# A nanobody against a SinR family protein

A tyrosine sits in a loop beside a stretch of helical surface on the target, a SinR family protein from Alphaproteobacteria. It offers a ring to pack against and a hydroxyl for hydrogen bonding, while the neighbouring helices mix charged and greasy side chains. All structures and effects on binding described here were computed, with none measured.

Target sequence: MATYIIGYDLNREGANYSARNKALTDRIKELFPTYWHHLDSTWLVVSSYTAVQIRDDLGRFLDNNDELFVGTVGAPAAWKGFSQRGSSWLKSHL

Starting nanobody: DVQLVESGGGLVQPGGSLRLSCAASESISNILALAWYRQGPGEQRELVAVITLDGNTKYADSVKGRFTISRDNAKNMVYLLMSNLRPEDTAVYYCNRGPLAPWGQGTQVTVSS

The predicted pose of the binder on its target:
């Protein structure tokens, strides 16, 4: 099990942005029951999948102008401005 | 992109069983979740069942306890075993990796006395 950061940039100028964003976010929730989403296009997830597996699966929801990053994340870490619930999640999983 | 071809539908009486098959054009071992959807007459397409690569499953409430999704990664197949079928299960059934991926032709299931 590892905690991953998933960051993406979806091209708002491309066709079907709203549908692609919904499909991507729904996919993340489907794959990762343990997730954190308190930033617009950044998720933390807990998974036994590899970063390559996650990239390849989520990448199928992206077009040629979109970007995706997947990497492990852990302590040391710091944050500011999240709710108590958001911060408690980070304390528990980083 | 992977192509998915559905088969195994047919006419069945209420209470009957069917097994639907979904053949993939390439390896599904890199696809972390696959699903069955269905679309009844005059209805929107709805999610029926999901299976992840690590074997976790989720079902719509309307089919829970009656339907079983499975996958065989070695054969590039996804299955839906439907038991105790009801008239409201009548629909075209689709296999897909997500709603934005290309849809196949589906397979018709008709439950009628």
């Amino acid at each position: 099990m590892a905690t991953y950061i998933i960051g993406y940039d979806l091209n708002r100028e491309g066709a079907n942005y709203s549908a692609r964003n919904k499909a991507l976010t729904d996919r993340i929730k489907e794959l990762f029951p343990t997730y954190w989403h308190h930033l617009d296009s950044t998720w933390l997830v807990v998974s036994s999948y590899t970063a390559v597996q996650i990239r390849d699966d989520l990448g199928r929801f992206l077009d040629n102008n979109d970007e995706l990053f997947v990497g492990t994340v852990g302590a040391p870490a710091a944050w500011k401005g999240f709710s108590q619930r958001g911060s408690s999640w980070l304390k528990s999983h980083l | 992109d992977v192509q998915l071809v559905e088969s195994g539908g047919g006419l069945v009486q209420p209470g009957g069983s069917l097994r639907l098959s979904c053949a993939a054009s390439e390896s599904i071992s890199n696809i972390l979740a696959l699903a069955w959807y269905r679309q009844g007459p005059g209805e929107q397409r709805e999610l029926v069942a999901v299976i992840t690569l690590d074997g976790n499953t989720k079902y719509a409430d309307s089919v829970k306890g009656r339907f079983t999704i499975s996958r065989d990664n070695a054969k590039n197949m996804v299955y839906l075993l439907m038991s105790n079928l009801r008239p409201e299960d009548t629909a075209v059934y689709y296999c897909n990796r997500g709603p934005l991926a290309p849809w196949g032709q589906g397979t018709q299931v008709t439950v009628s006395s």

Residues are numbered sequentially along each chain, without an antibody numbering scheme. In the starting model, the nanobody's L53 and D54 met that tyrosine, Y49, and its L32 lay against the target's L31, Y49, Q53 and D57. Each step mutated the nanobody's parent sequence, meaning the best design up to that point.

## The surface around the target's Y49

The first step, L32P+V50A, gave a complex predicted to be far looser than the parent's. The CDR1 leucine had covered the patch beside the target's Y49, and V50 in CDR2 had rested on the target's E30. The variant could not be placed reliably. Both mutations shorten a hydrophobic side chain, and proline also constrains the backbone, so either could have been responsible.

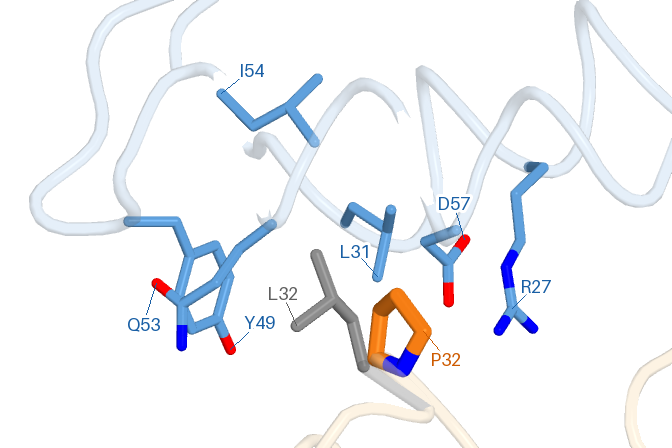
L32P overlaid on the parent's pose near target L31, Y49, Q53 and D57, with the old side chain gray, the new one orange and target residues blue. The close-ups each come from a single predicted structure, whose polar contacts are dashed; the discussion ignores those that don't recur across predictions.

With T52W+L53V+D54Y in place, the target was predicted to be engaged far worse. All three CDR2 positions had faced the target's Y49: T52 grazed it, L53 packed against it, and D54 both packed and hydrogen-bonded. No dependable pose emerged, perhaps because two new aromatic rings crowded the tyrosine.

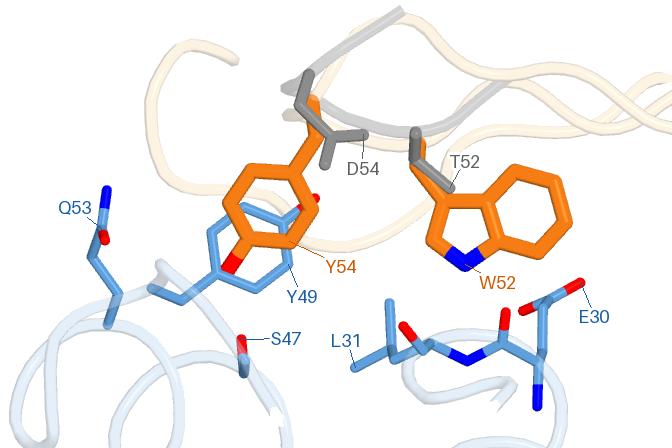
D54Y and T52W overlaid on the parent's pose near target E30, L31 and Y49.

The L32A+V50Y+R97Y variant's computed binding fell far short of the parent's, and its position was uncertain. Besides altering the two aliphatic contacts, it replaced R97 in CDR3, which had made a backbone hydrogen bond to the target's R27 and lain against its R60. Any relief from separating like charges did not rescue the combination.

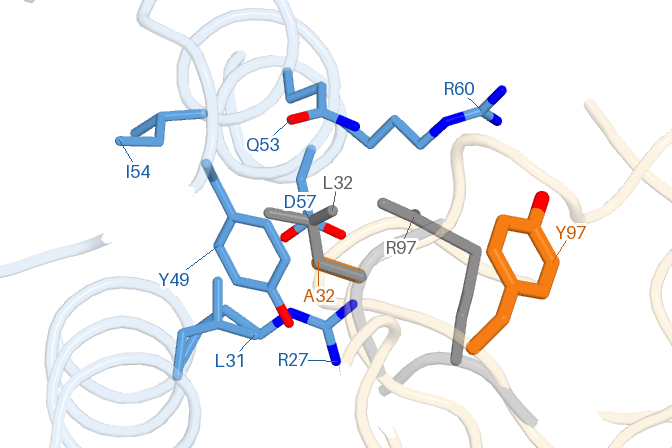
L32A and R97Y overlaid on the parent's pose near target R27, L31, Y49 and R60.

## The helical face and its arginines

The complex bearing A33D+T52M+L100F was likely far looser than the parent's. The nanobody's A33 had hydrogen-bonded through its backbone to the target's R27, T52 had made only glancing contact, and L100 had lain on the target's R20 and A23. Aspartate near arginine looks attractive, but all three replacements need more room, and no convincing arrangement was found.

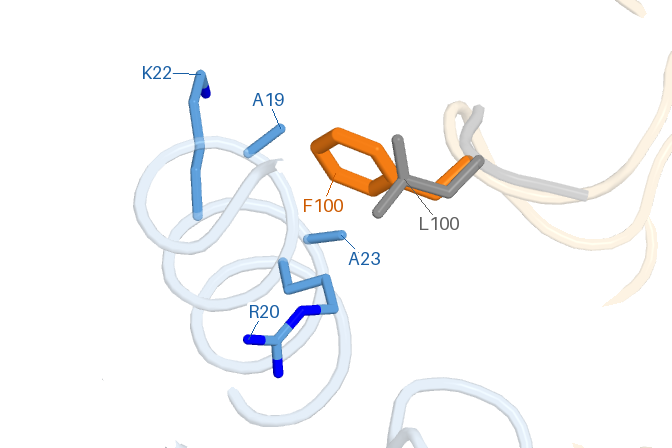
L100F overlaid on the parent's pose near target A19, R20 and A23.

With E26Q+I31P+L32E, modelled engagement was far worse, with no settled pose. The nanobody's E26 and I31 had no steady contacts to lose. Glutamate at 32, however, would bring a negative charge toward the target's L31 and D57, a plausible penalty, and the proline could have distorted CDR1.

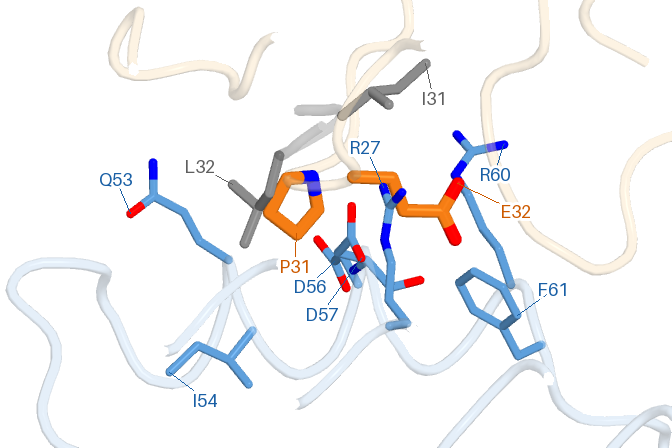
L32E and I31P overlaid on the parent's pose near target Q53, D57 and R60.

The E26N+L53Y+L100T variant was predicted to underperform the parent by a wide margin. It exchanged the leucine on the target's Y49 for a bulkier ring, and the leucine on its R20 and A23 for a small polar residue. Lost hydrophobic fit is a reasonable guess, though the model was too uncertain to show it.

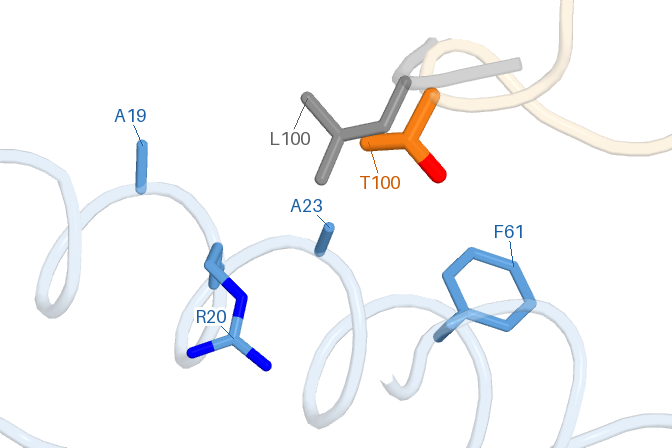
L100T near target A19, R20, A23 and F61.

D54N+R97P likely loosened the complex greatly, leaving no trustworthy pose. Asparagine keeps the shape of the aspartate that bonded to the target's Y49 but drops its charge. Proline at 97 removes the long side chain beside the target's R60 and could disturb the backbone that met its R27.

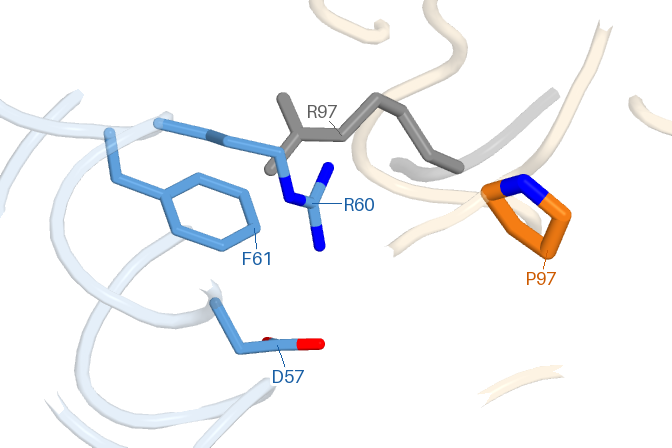
R97P near target D57, R60 and F61.

With N30R+A33R+D54V, the target was again expected to be engaged far worse. The nanobody's N30 had made no steady contact, but arginine at 33 would put a large cation by the target's R27, and valine at 54 cannot offer a side-chain hydrogen bond to its Y49. The new contacts could not be established.

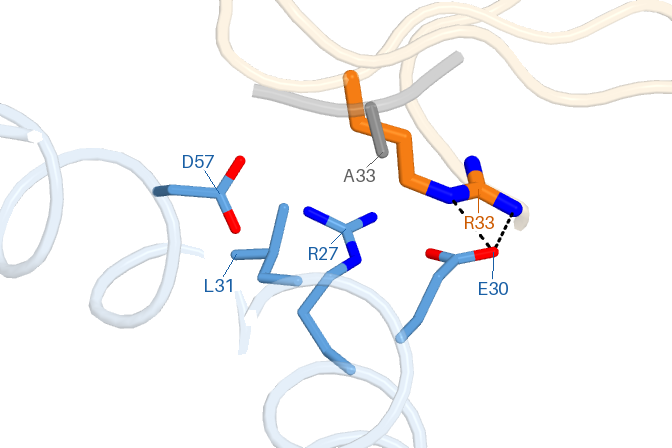
A33R near target R27, E30, L31 and D57.

## The target's E30 and the edges of the site

The A33D+V50F+L53K variant underperformed the parent in predicted binding, though less severely. It enlarged the residues facing the target's R27 and E30 and put a charge where leucine had met its Y49. This variant also lacked a reliable pose, so the milder loss went unexplained. The starting sequence remained the parent.

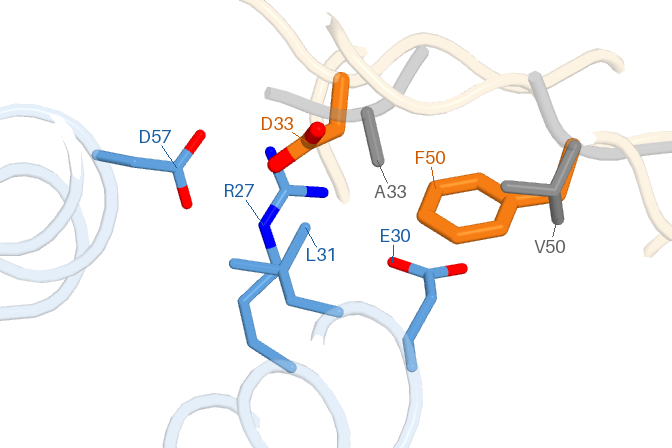
A33D and V50F overlaid on the parent's pose near target R27, E30 and L31.

The complex bearing K58R+G98D was likely far tighter than the parent's. Neither nanobody position had made a steady contact before. Now R58 just reached the target's E30, and D98 packed against its F61. The pair may have extended the interface while sparing its existing contacts, although such modest additions hardly explain so large a gain. Both mutations were carried forward.

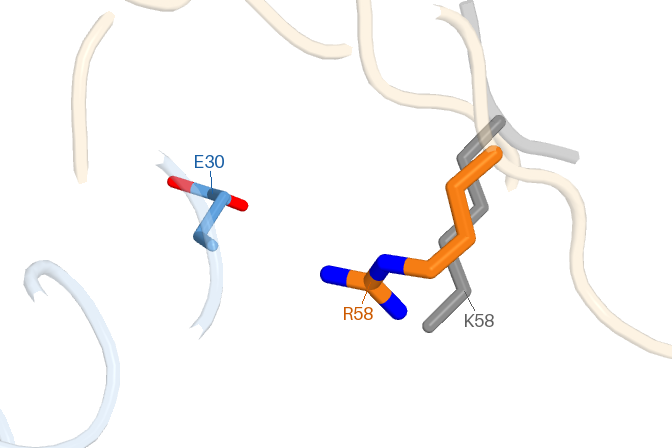
K58R near target E30.

With N30S+T52R+N56G added, the target was predicted to be engaged better still. Threonine 52 had only brushed the target's E30 and Y49, whereas arginine packed on its L31 and P33, presumably using the long aliphatic stem. The nanobody's S30 lightly touched the target's D57 and R60. G56 gave up a faint contact with the target's P33, and the nanobody's L100 lost its packing on F61. The mutations could not be credited separately, and all three entered the parent sequence, in which the nanobody's R58 formed a salt bridge with the target's E30.

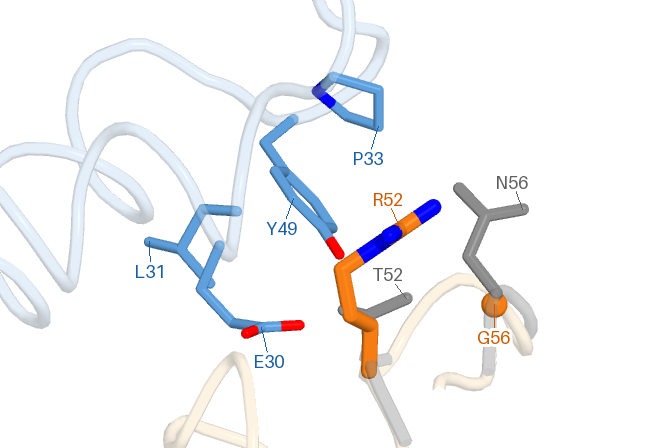
T52R and N56G near target E30, L31, P33 and Y49.

The D54E+R58K variant's computed binding underperformed this new parent. Glutamate kept a hydrogen bond to the target's Y49 but lost the aspartate's backbone bond and packing, while lysine let go of the target's E30. The nanobody's L53 also left Y49, and its L32 lost a backbone hydrogen bond to the target's D57. Elsewhere, its R52 bonded to the backbone of E30, D98 formed a salt bridge with R60, and L100 returned to F61. These gains apparently did not repay the losses.

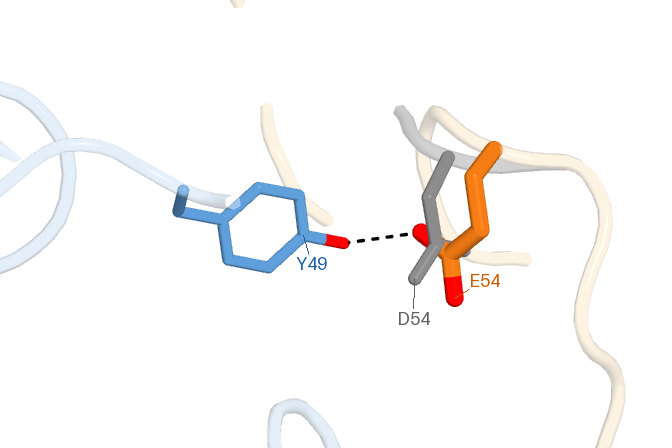
D54E near target Y49.

I31L+R52Y+R58K also gave a complex likely looser than the parent's. The new leucine packed on the target's R60, where isoleucine had only grazed. Tyrosine 52 packed and hydrogen-bonded against the target's E30 instead of covering its L31 and P33. The nanobody's V50 lost contact with E30, and its R97 was no longer close to the like charge of R60. Lysine 58 kept the salt bridge this time, so the lost packing seems a likelier cause than that ion pair.

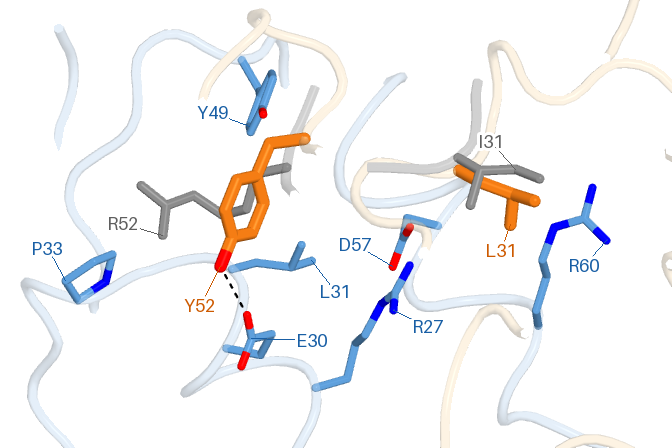
R52Y and I31L near target E30, L31, P33 and R60.

## The target's L31 and its neighbours

With L32A+R52N, modelled engagement was far worse, and the nanobody had no well-defined position. Both original side chains had packed on the target's L31, with L32 also reaching Y49, Q53 and D57. Shortening them together probably left that hydrophobic surface poorly covered.

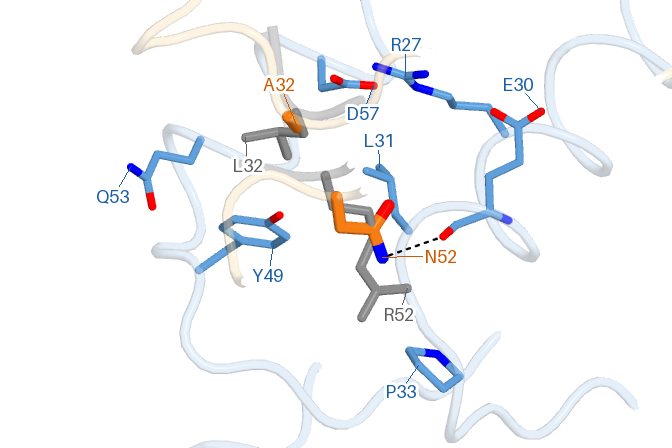
L32A and R52N near target L31, P33, Y49 and D57.

The A33Q+D54L+D98W variant was predicted to bind far less well than the parent. Leucine removed the carboxylate beside the target's Y49, and glutamine added bulk by its R27. Tryptophan might have seemed a natural partner for the target's F61, where D98 had packed, but no credible pose was available to judge that.

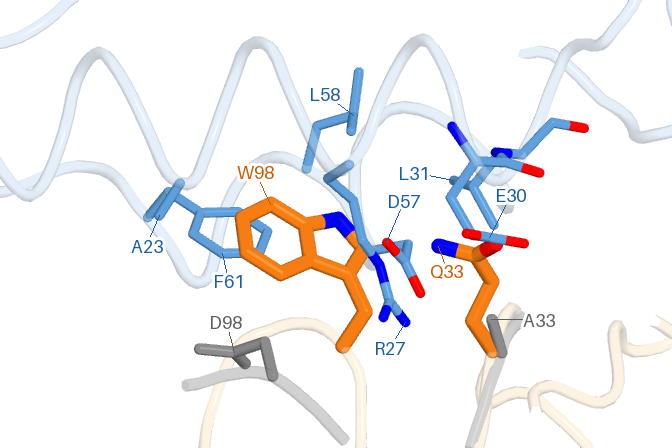
D98W and A33Q overlaid on the parent's pose near target R27, L31 and F61.

The complex bearing L32P+L53N+D54E was likely far looser. All three original residues had packed on the target's Y49. D54E had earlier been compatible with a defined pose, so the absence of one here suggests that replacing the leucines added to the damage.

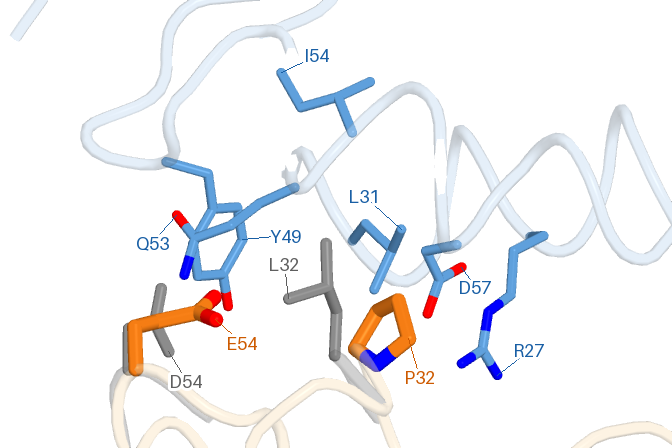
L32P and D54E overlaid on the parent's pose near target L31, Y49 and D57.

With A33N+R52K+D54Q, the target was expected to be engaged far worse, and the placement was unreliable. Lysine kept the charge of the arginine on the target's L31 and P33, and glutamine could in principle still bond to its Y49. Shape may therefore matter as much as chemical class, though asparagine might simply have crowded the backbone contact with the target's R27.

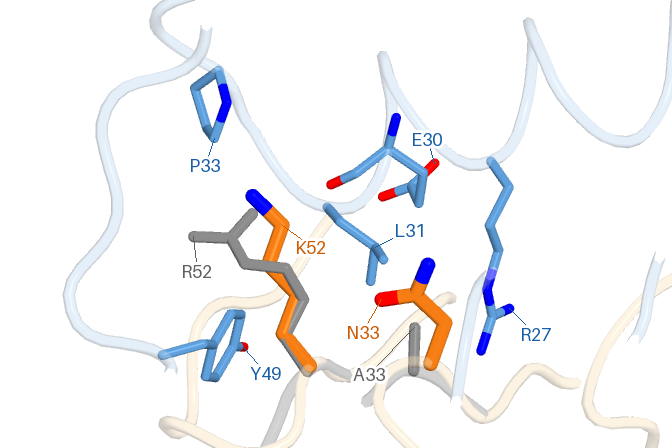
R52K and A33N overlaid on the parent's pose near target R27, L31, P33 and Y49.

## The aliphatic contacts along the helices

The A33G+V50I+D54L variant's predicted binding lay far below the parent's. Glycine retains the backbone that bonded to the target's R27 but is more flexible, and isoleucine only modestly enlarges the valine on its E30. Losing the aspartate at the target's Y49 is a plausible cause, which could not be checked without a firm pose.

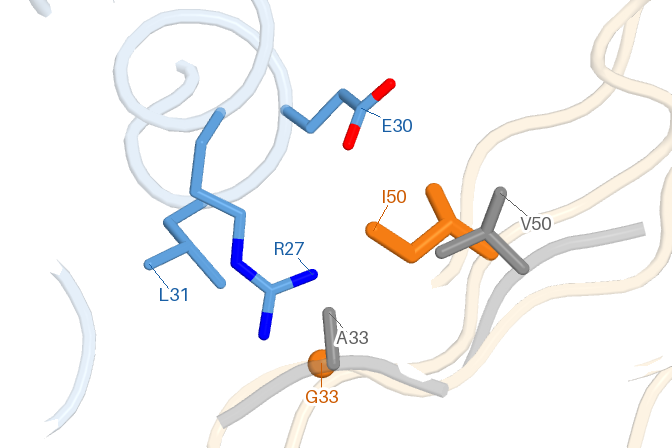
A33G and V50I near target R27, E30 and L31.

The complex bearing V50S+L100I was likely no different in strength from the parent's. Serine traded packing on the target's E30 for a hydrogen bond, and isoleucine packed on its F61 in place of R20 and A23. The nanobody's L32 lost its backbone bond to the target's D57. The exchanges appeared to balance, and the parent was retained.

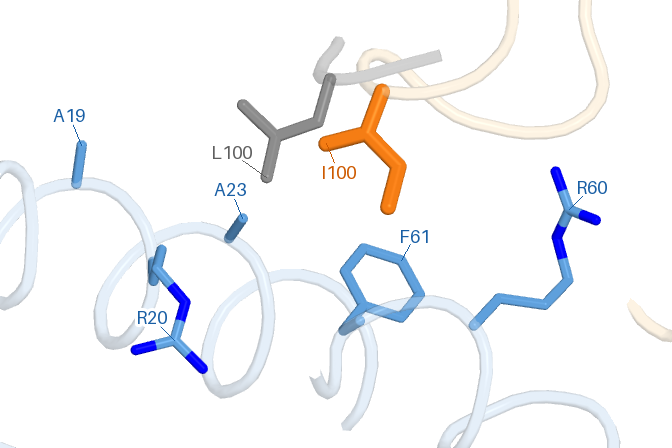
L100I near target R20, A23 and F61.

## The interface as a whole

The best design was the starting nanobody with N30S+T52R+N56G+K58R+G98D. It was predicted to bind far better than the start, with moderate confidence in the modelled interface.

Final nanobody: DVQLVESGGGLVQPGGSLRLSCAASESISSILALAWYRQGPGEQRELVAVIRLDGGTRYADSVKGRFTISRDNAKNMVYLLMSNLRPEDTAVYYCNRDPLAPWGQGTQVTVSS

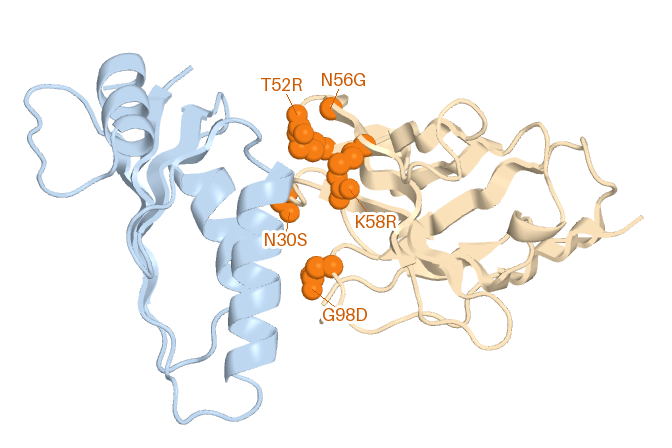
The final complex, with the target pale blue, the nanobody pale orange and the side chains that differ from the start as orange spheres.

The predictions favor keeping a compact core: leucine at nanobody position 32 across the target's L31, Y49, Q53 and D57, leucine at 53 and a short carboxylate at 54 against its Y49, and alanine at 33 and arginine at 97 with backbone bonds to its R27. Every variant that altered one of these fared worse, though always with other mutations present.

Around that core, the models favor a long arginine at nanobody position 52 over the target's L31 and P33, arginine at 58 paired with its E30, and aspartate at 98 against its F61. A small residue at 50 and an aliphatic one at 100 appear suitable, with serine and isoleucine tolerated together. The predictions argue against prolines in the contacting loops, extra bulk at 33, shortening or charging the leucine at 32, and trading close packing around the target's L31 and Y49 for polar contacts elsewhere.